Engineer: The target is a MobA-like NTP transferase domain-containing protein from Actinomycetota: MKSRITAAIFAGGESSRFGSAKANALIDGEEFIVRIARNLNLMGVEEILVVGGPQGDAKKIGARFVEDEIAKSGPFGALLSALHVCGSDILLTMPCDVPFIDAHSCLEIANINSAFDVRVATSEPPSTPQWLCSAWRMSCISHLENSFSKGERAIHRAVVGLNVEFVELSTELLRNVNTIEEMDN

The starting nanobody, numbered sequentially like the target, is: QVQLQESGGGLVQAGGSLRLSCAVSGSVFFIFQMGWYRQAPGKQREFVASISSGGGTSYRDSVKGRFTISRDNAKNTVYLQMNSLKPEDTAVYYCNARDIDLDSPRYAYLYWGQGTQVTVSS

Analyst: Every structure and outcome here is a computed prediction, not a measurement.

Engineer: Evaluate Q33L/D103G/Y107D: better binder, worse, or equivalent? The binder's Q33, in CDR1, rests on target V164. In CDR3, D103 forms a salt bridge with target R157, and Y107 lies against target P126.

Analyst: A much worse binder is predicted, with no reliable pose. Glycine cannot form the salt bridge, and aspartate puts a charge where a ring met proline. Either could hurt, but the replacements can't be judged separately. The starting design remains the template.

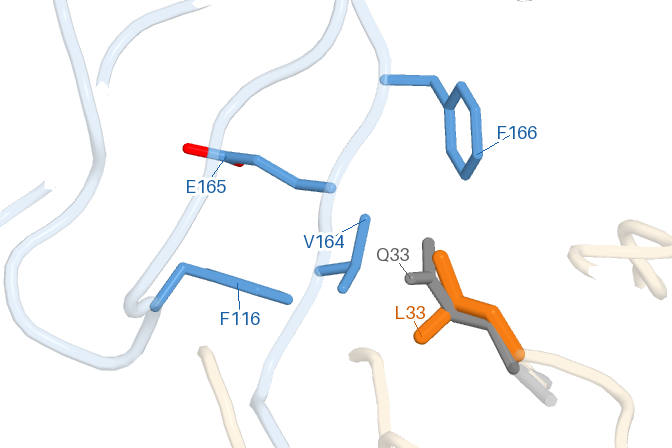
Q33L laid onto the template's pose near target F116, V164, E165 and F166, with the old side chain gray, the new one orange and target residues blue. Here and below, any dashes link polar atoms that lie close in one sampled model; some don't hold up in repeat predictions, and the text doesn't count them.

Engineer: How does S58K change affinity? This CDR2 serine sits against target A115.

Analyst: It probably lowers it sharply, and no convincing complex forms. Lysine is much longer and charged, so it may fit poorly in this particular pose, but the contacts don't establish a cause.

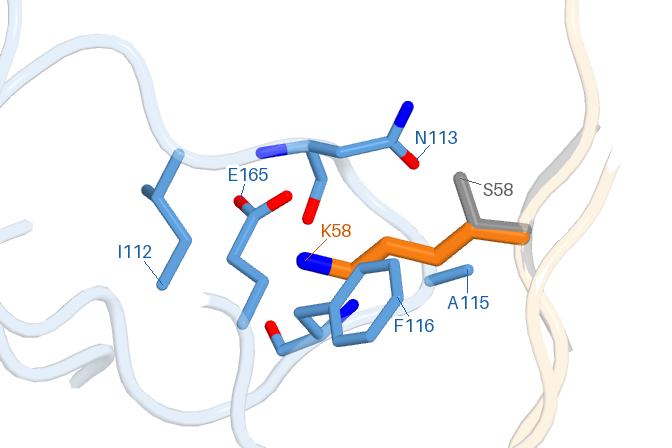
S58K laid onto the template's pose near target N113, A115, F116 and E165.

Engineer: G54S/D103N/P105L: good idea or bad idea for binding? G54 in CDR2 grazes target G161, D103 pairs with target R157, and P105 in CDR3 leans on target H156.

Analyst: Bad idea by the prediction: binding drops steeply and the pose becomes uncertain. Asparagine lacks aspartate's charge, and losing proline may loosen CDR3, though no single replacement can be blamed.

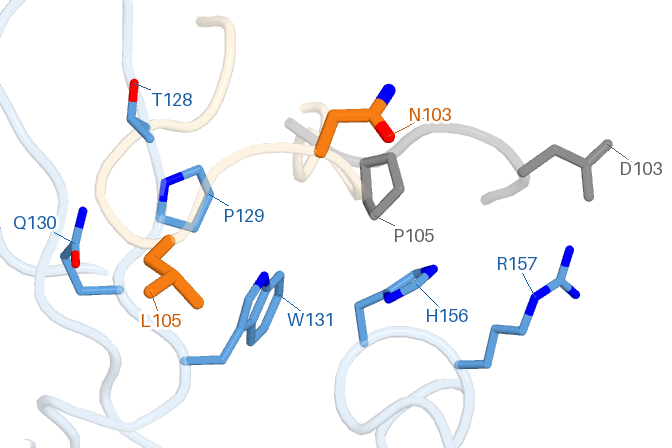
P105L and D103N laid onto the template's pose near target W131, H156 and R157.

Engineer: Predict which way G56A shifts affinity. This CDR2 glycine only brushes target N163.

Analyst: Upward; affinity likely rises a great deal. A56 nestles against target A115, F116 and N163, with a backbone hydrogen bond to N163. The pose shifts, bringing binder F32 onto target W131 and V159, and binder S52 onto F116. The added methyl plausibly fills a small gap between target loops while steadying CDR2. This candidate becomes the template.

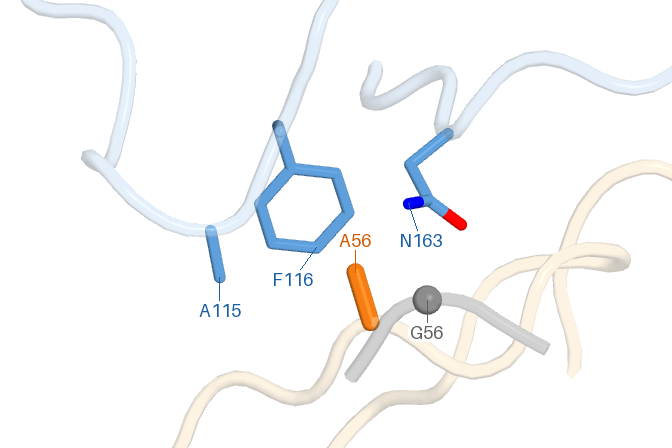
G56A with target A115, F116 and N163.

Engineer: Evaluate Q33L alone: better, worse, or equivalent? Q33 now lies against F166, on a target strand.

Analyst: Much worse, as modelled, with no dependable placement. Leucine would ordinarily suit an aromatic neighbor, so the contacts leave this unexplained. The template keeps Q33.

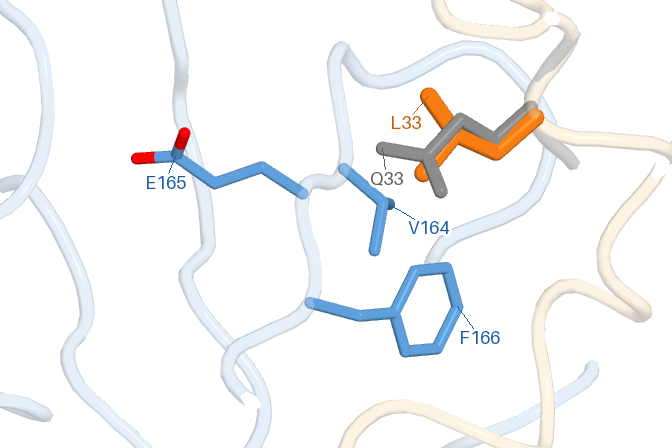
Q33L laid onto the template's pose near target V164, E165 and F166.

Engineer: How does S58K change affinity on this template, where S58 barely reaches target N113 and F116?

Analyst: It probably lowers it greatly, again without a settled pose. The target has both positive R119 and negative E165 nearby, so lysine's effect may depend on exactly where its tip lands.

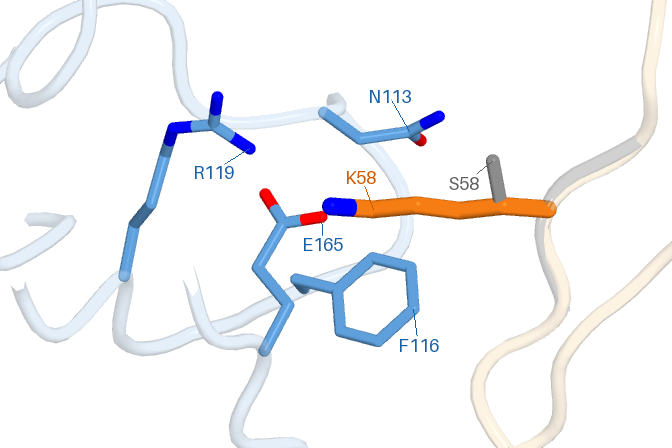
S58K laid onto the template's pose near target N113, F116, R119 and E165.

Engineer: Is R98N a good or bad idea? R98 in CDR3 hydrogen-bonds to target S127 and lies against F166.

Analyst: Bad idea; predicted binding falls a long way, and no trustworthy pose remains. Arginine can lay its long chain against a ring while its tip donates hydrogen bonds. Asparagine is probably too short to do both.

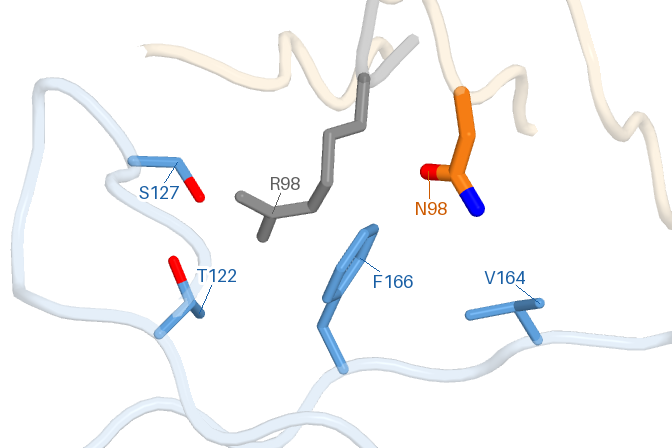
R98N with target T122, S127, V164 and F166.

Engineer: Predict the direction for A56H/D103Y/R106S. A56 contacts target A115, F116 and N163, and D103 has its salt bridge to R157. R106 in CDR3 skims target S127, T128 and P129.

Analyst: Downward; affinity likely plunges, and the binder finds no clear position. Histidine may crowd alanine's niche, and tyrosine gives up the charge pairing, but their effects are mixed with that of R106S.

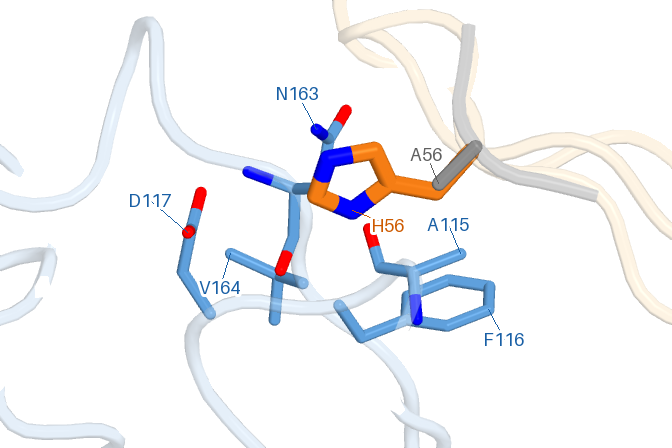
A56H laid onto the template's pose near target A115, F116 and N163.

Engineer: Evaluate A56T/P105G/Y107I. A56 sits in that same niche, P105 against target H156, and Y107 against target P126.

Analyst: A far worse binder is expected, with no credible pose. Branched threonine could be too bulky, glycine could make CDR3 too flexible, and isoleucine lacks tyrosine's flat ring. This candidate can't distinguish those possibilities.

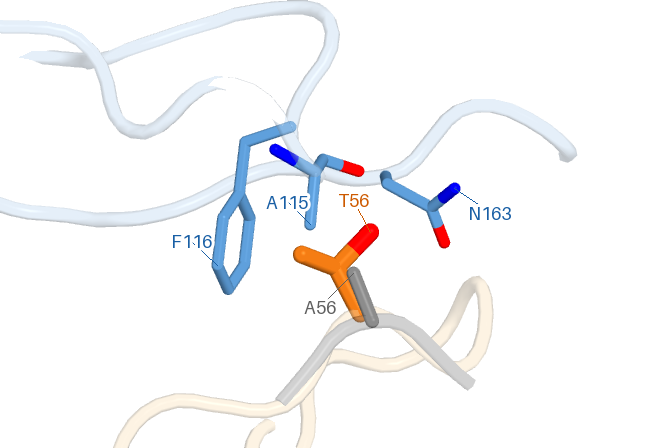
A56T laid onto the template's pose near target A115, F116 and N163.

Engineer: How does F32I/S58K/I100L change affinity? F32 in CDR1 contacts target W131, V159, V164 and F166. S58 grazes target N113 and F116, and I100 in CDR3 rests on W131 and F166.

Analyst: It probably raises it, and all three replacements enter the template. I32 keeps V164 and F166, while L100 lies against W131 and H156. K58 meets F116 and forms a salt bridge with E165, despite the like charge of R119 nearby. Binder P105 and A108 gain backbone hydrogen bonds to target W131 and S127 respectively, while binder L102 stops packing against H156 and V160.

Since S58K fares badly alone, the reshaped hydrophobic contacts may let the binder sit where lysine is useful. No one replacement can take the credit.

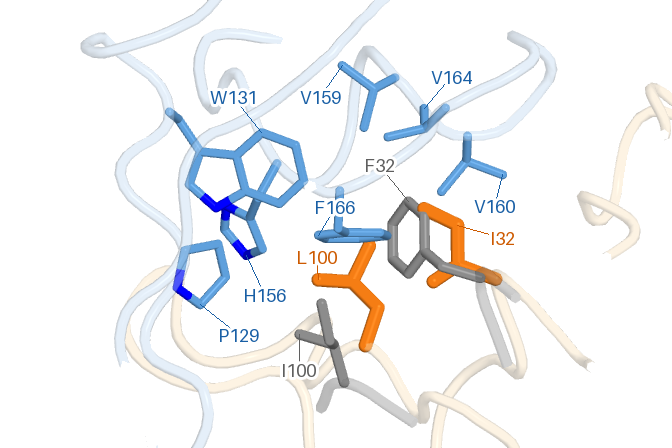
F32I and I100L with target W131, H156, V159, V164 and F166.

Engineer: S52G: good idea or bad? This CDR2 serine touches target N163 and hydrogen-bonds to it.

Analyst: Bad idea; modelled binding drops. G52 makes no lasting contact with the target. Serine's small polar side chain seems well matched to asparagine's amide, and glycine offers no substitute.

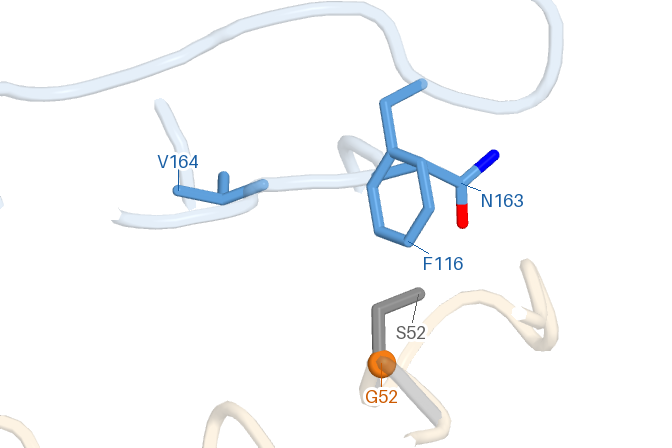
S52G with target F116, N163 and V164.

Engineer: Which way does Q33F shift affinity? Q33 now only skims target V164, E165 and F166.

Analyst: Downward; affinity likely drops heavily, with no well-defined pose. A rigid ring may be too large for the space beside this strand, though that is an inference.

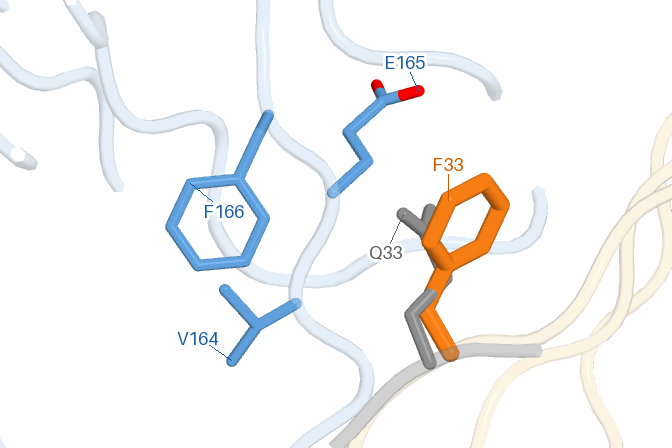
Q33F with target V164, E165 and F166.

Engineer: Evaluate F30W: better, worse, or equivalent? F30 in CDR1 rests on V160, in a target loop.

Analyst: About equivalent in the prediction. W30 rests on V160 too, and binder G54 gains a backbone hydrogen bond to target N163 without clear benefit. Either ring apparently covers the valine well enough. The template keeps F30.

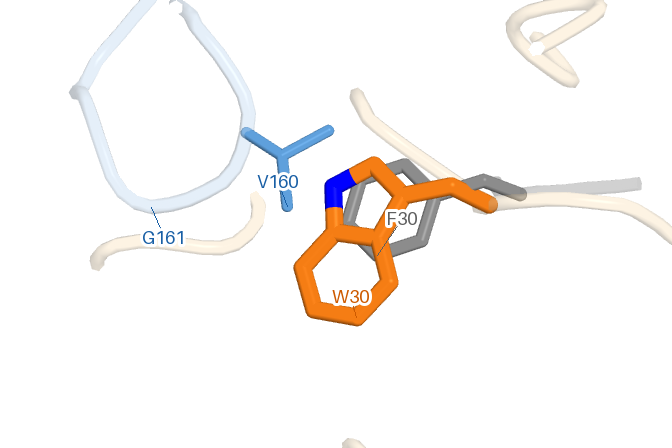
F30W with target V160 and G161.

Engineer: How does Q33L change affinity on the present template, with Q33 still barely meeting target V164, E165 and F166?

Analyst: It probably raises it, and this candidate becomes the template. L33 packs against target F116 and F166, although binder A56 loses its hydrogen bond to N163 and K58 leaves F116. Leucine seems to supply a hydrophobic link between those rings with less bulk than phenylalanine. The same replacement is strongly disfavored before F32I/S58K/I100L, so its value depends on that background, perhaps because the smaller I32 next door lets it settle.

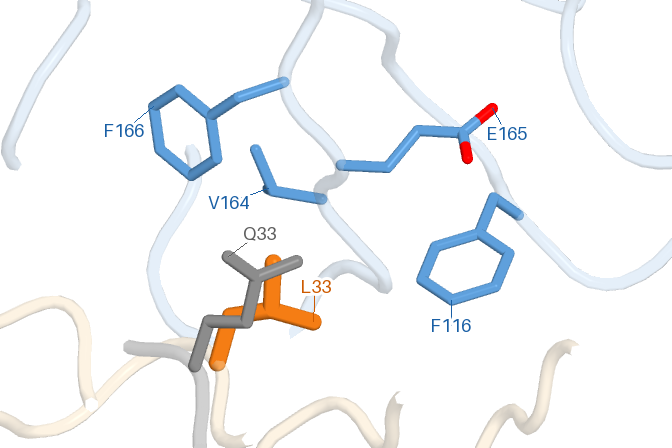
Q33L with target F116, V164, E165 and F166.

Engineer: Is S104R a good or bad idea? S104 in CDR3 lightly touches H156, on a target helix.

Analyst: Bad idea; binding is expected to drop. R104 still only grazes H156, and binder A108 loses its backbone hydrogen bonding to target S127. A long positive side chain near target H156 and R157 may disturb CDR3 while gaining nothing.

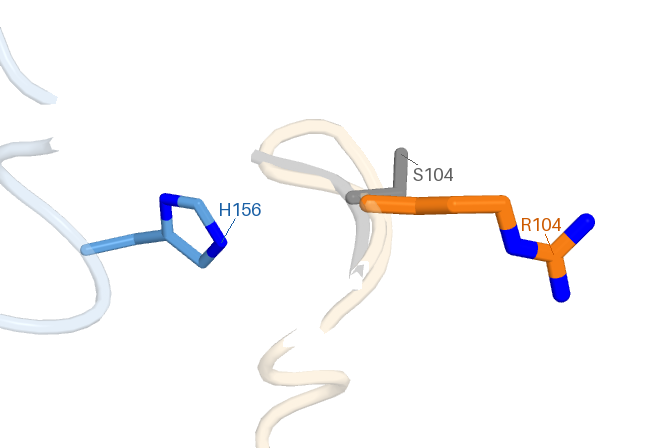
S104R with target H156.

Engineer: Predict the direction for R98T. R98 hydrogen-bonds to target S127, lies against F166 and now forms a salt bridge with E168.

Analyst: Downward; affinity likely drops a lot. T98 keeps the F166 contact but loses both polar interactions, and binder A108 again lets go of S127. Together with R98N, this suggests that arginine's reach and charge help anchor CDR3.

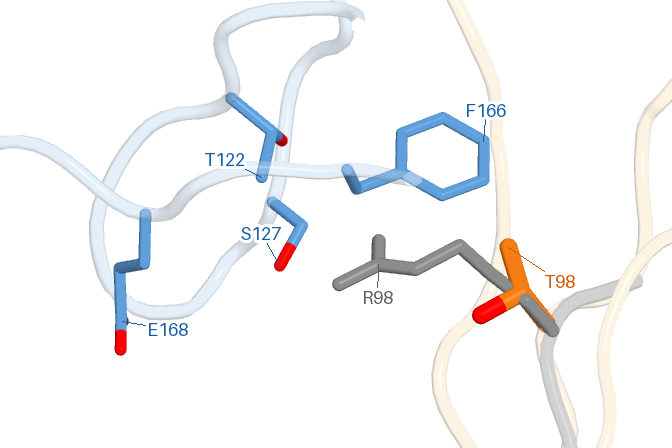
R98T with target T122, S127, F166 and E168.

Engineer: Which design comes out best overall?

Analyst: The one carrying F32I/Q33L/G56A/S58K/I100L. It has a confidently modelled interface and is predicted to bind far better than the start: QVQLQESGGGLVQAGGSLRLSCAVSGSVFFIILMGWYRQAPGKQREFVASISSGGATKYRDSVKGRFTISRDNAKNTVYLQMNSLKPEDTAVYYCNARDLDLDSPRYAYLYWGQGTQVTVSS

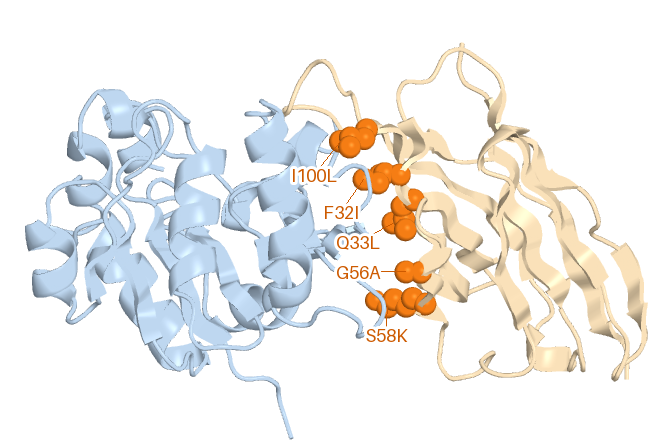
The final complex, with the target pale blue, the binder pale orange and side chains that differ from the start as orange spheres.

Engineer: What does this target want from a binder?

Analyst: The predictions favor medium-sized hydrophobic side chains on its nonpolar patches: binder I32 on target V164 and F166, L33 on F116 and F166, and L100 on W131 and H156. Either phenylalanine or tryptophan at binder position 30 serves against V160.

Around target A115, F116 and N163, they favor small residues, with alanine at binder position 56 and a hydrogen-bonding serine at 52. Binder R98 supplies a long, positive side chain reaching target S127 and E168, and K58 pairs with E165. CDR3 also holds on through its backbone: L102 to target H156 and R157, P105 to W131, and A108 to S127.

They disfavor shortening R98, removing the side chain at 52, phenylalanine at 33 and arginine at 104. Candidates that enlarge A56 or replace D103, P105 or Y107 also fare badly, though always with other replacements present. Context matters too: K58 and L33 appear in improved designs only when I32 and L100 are there, so the predictions favor keeping that set together.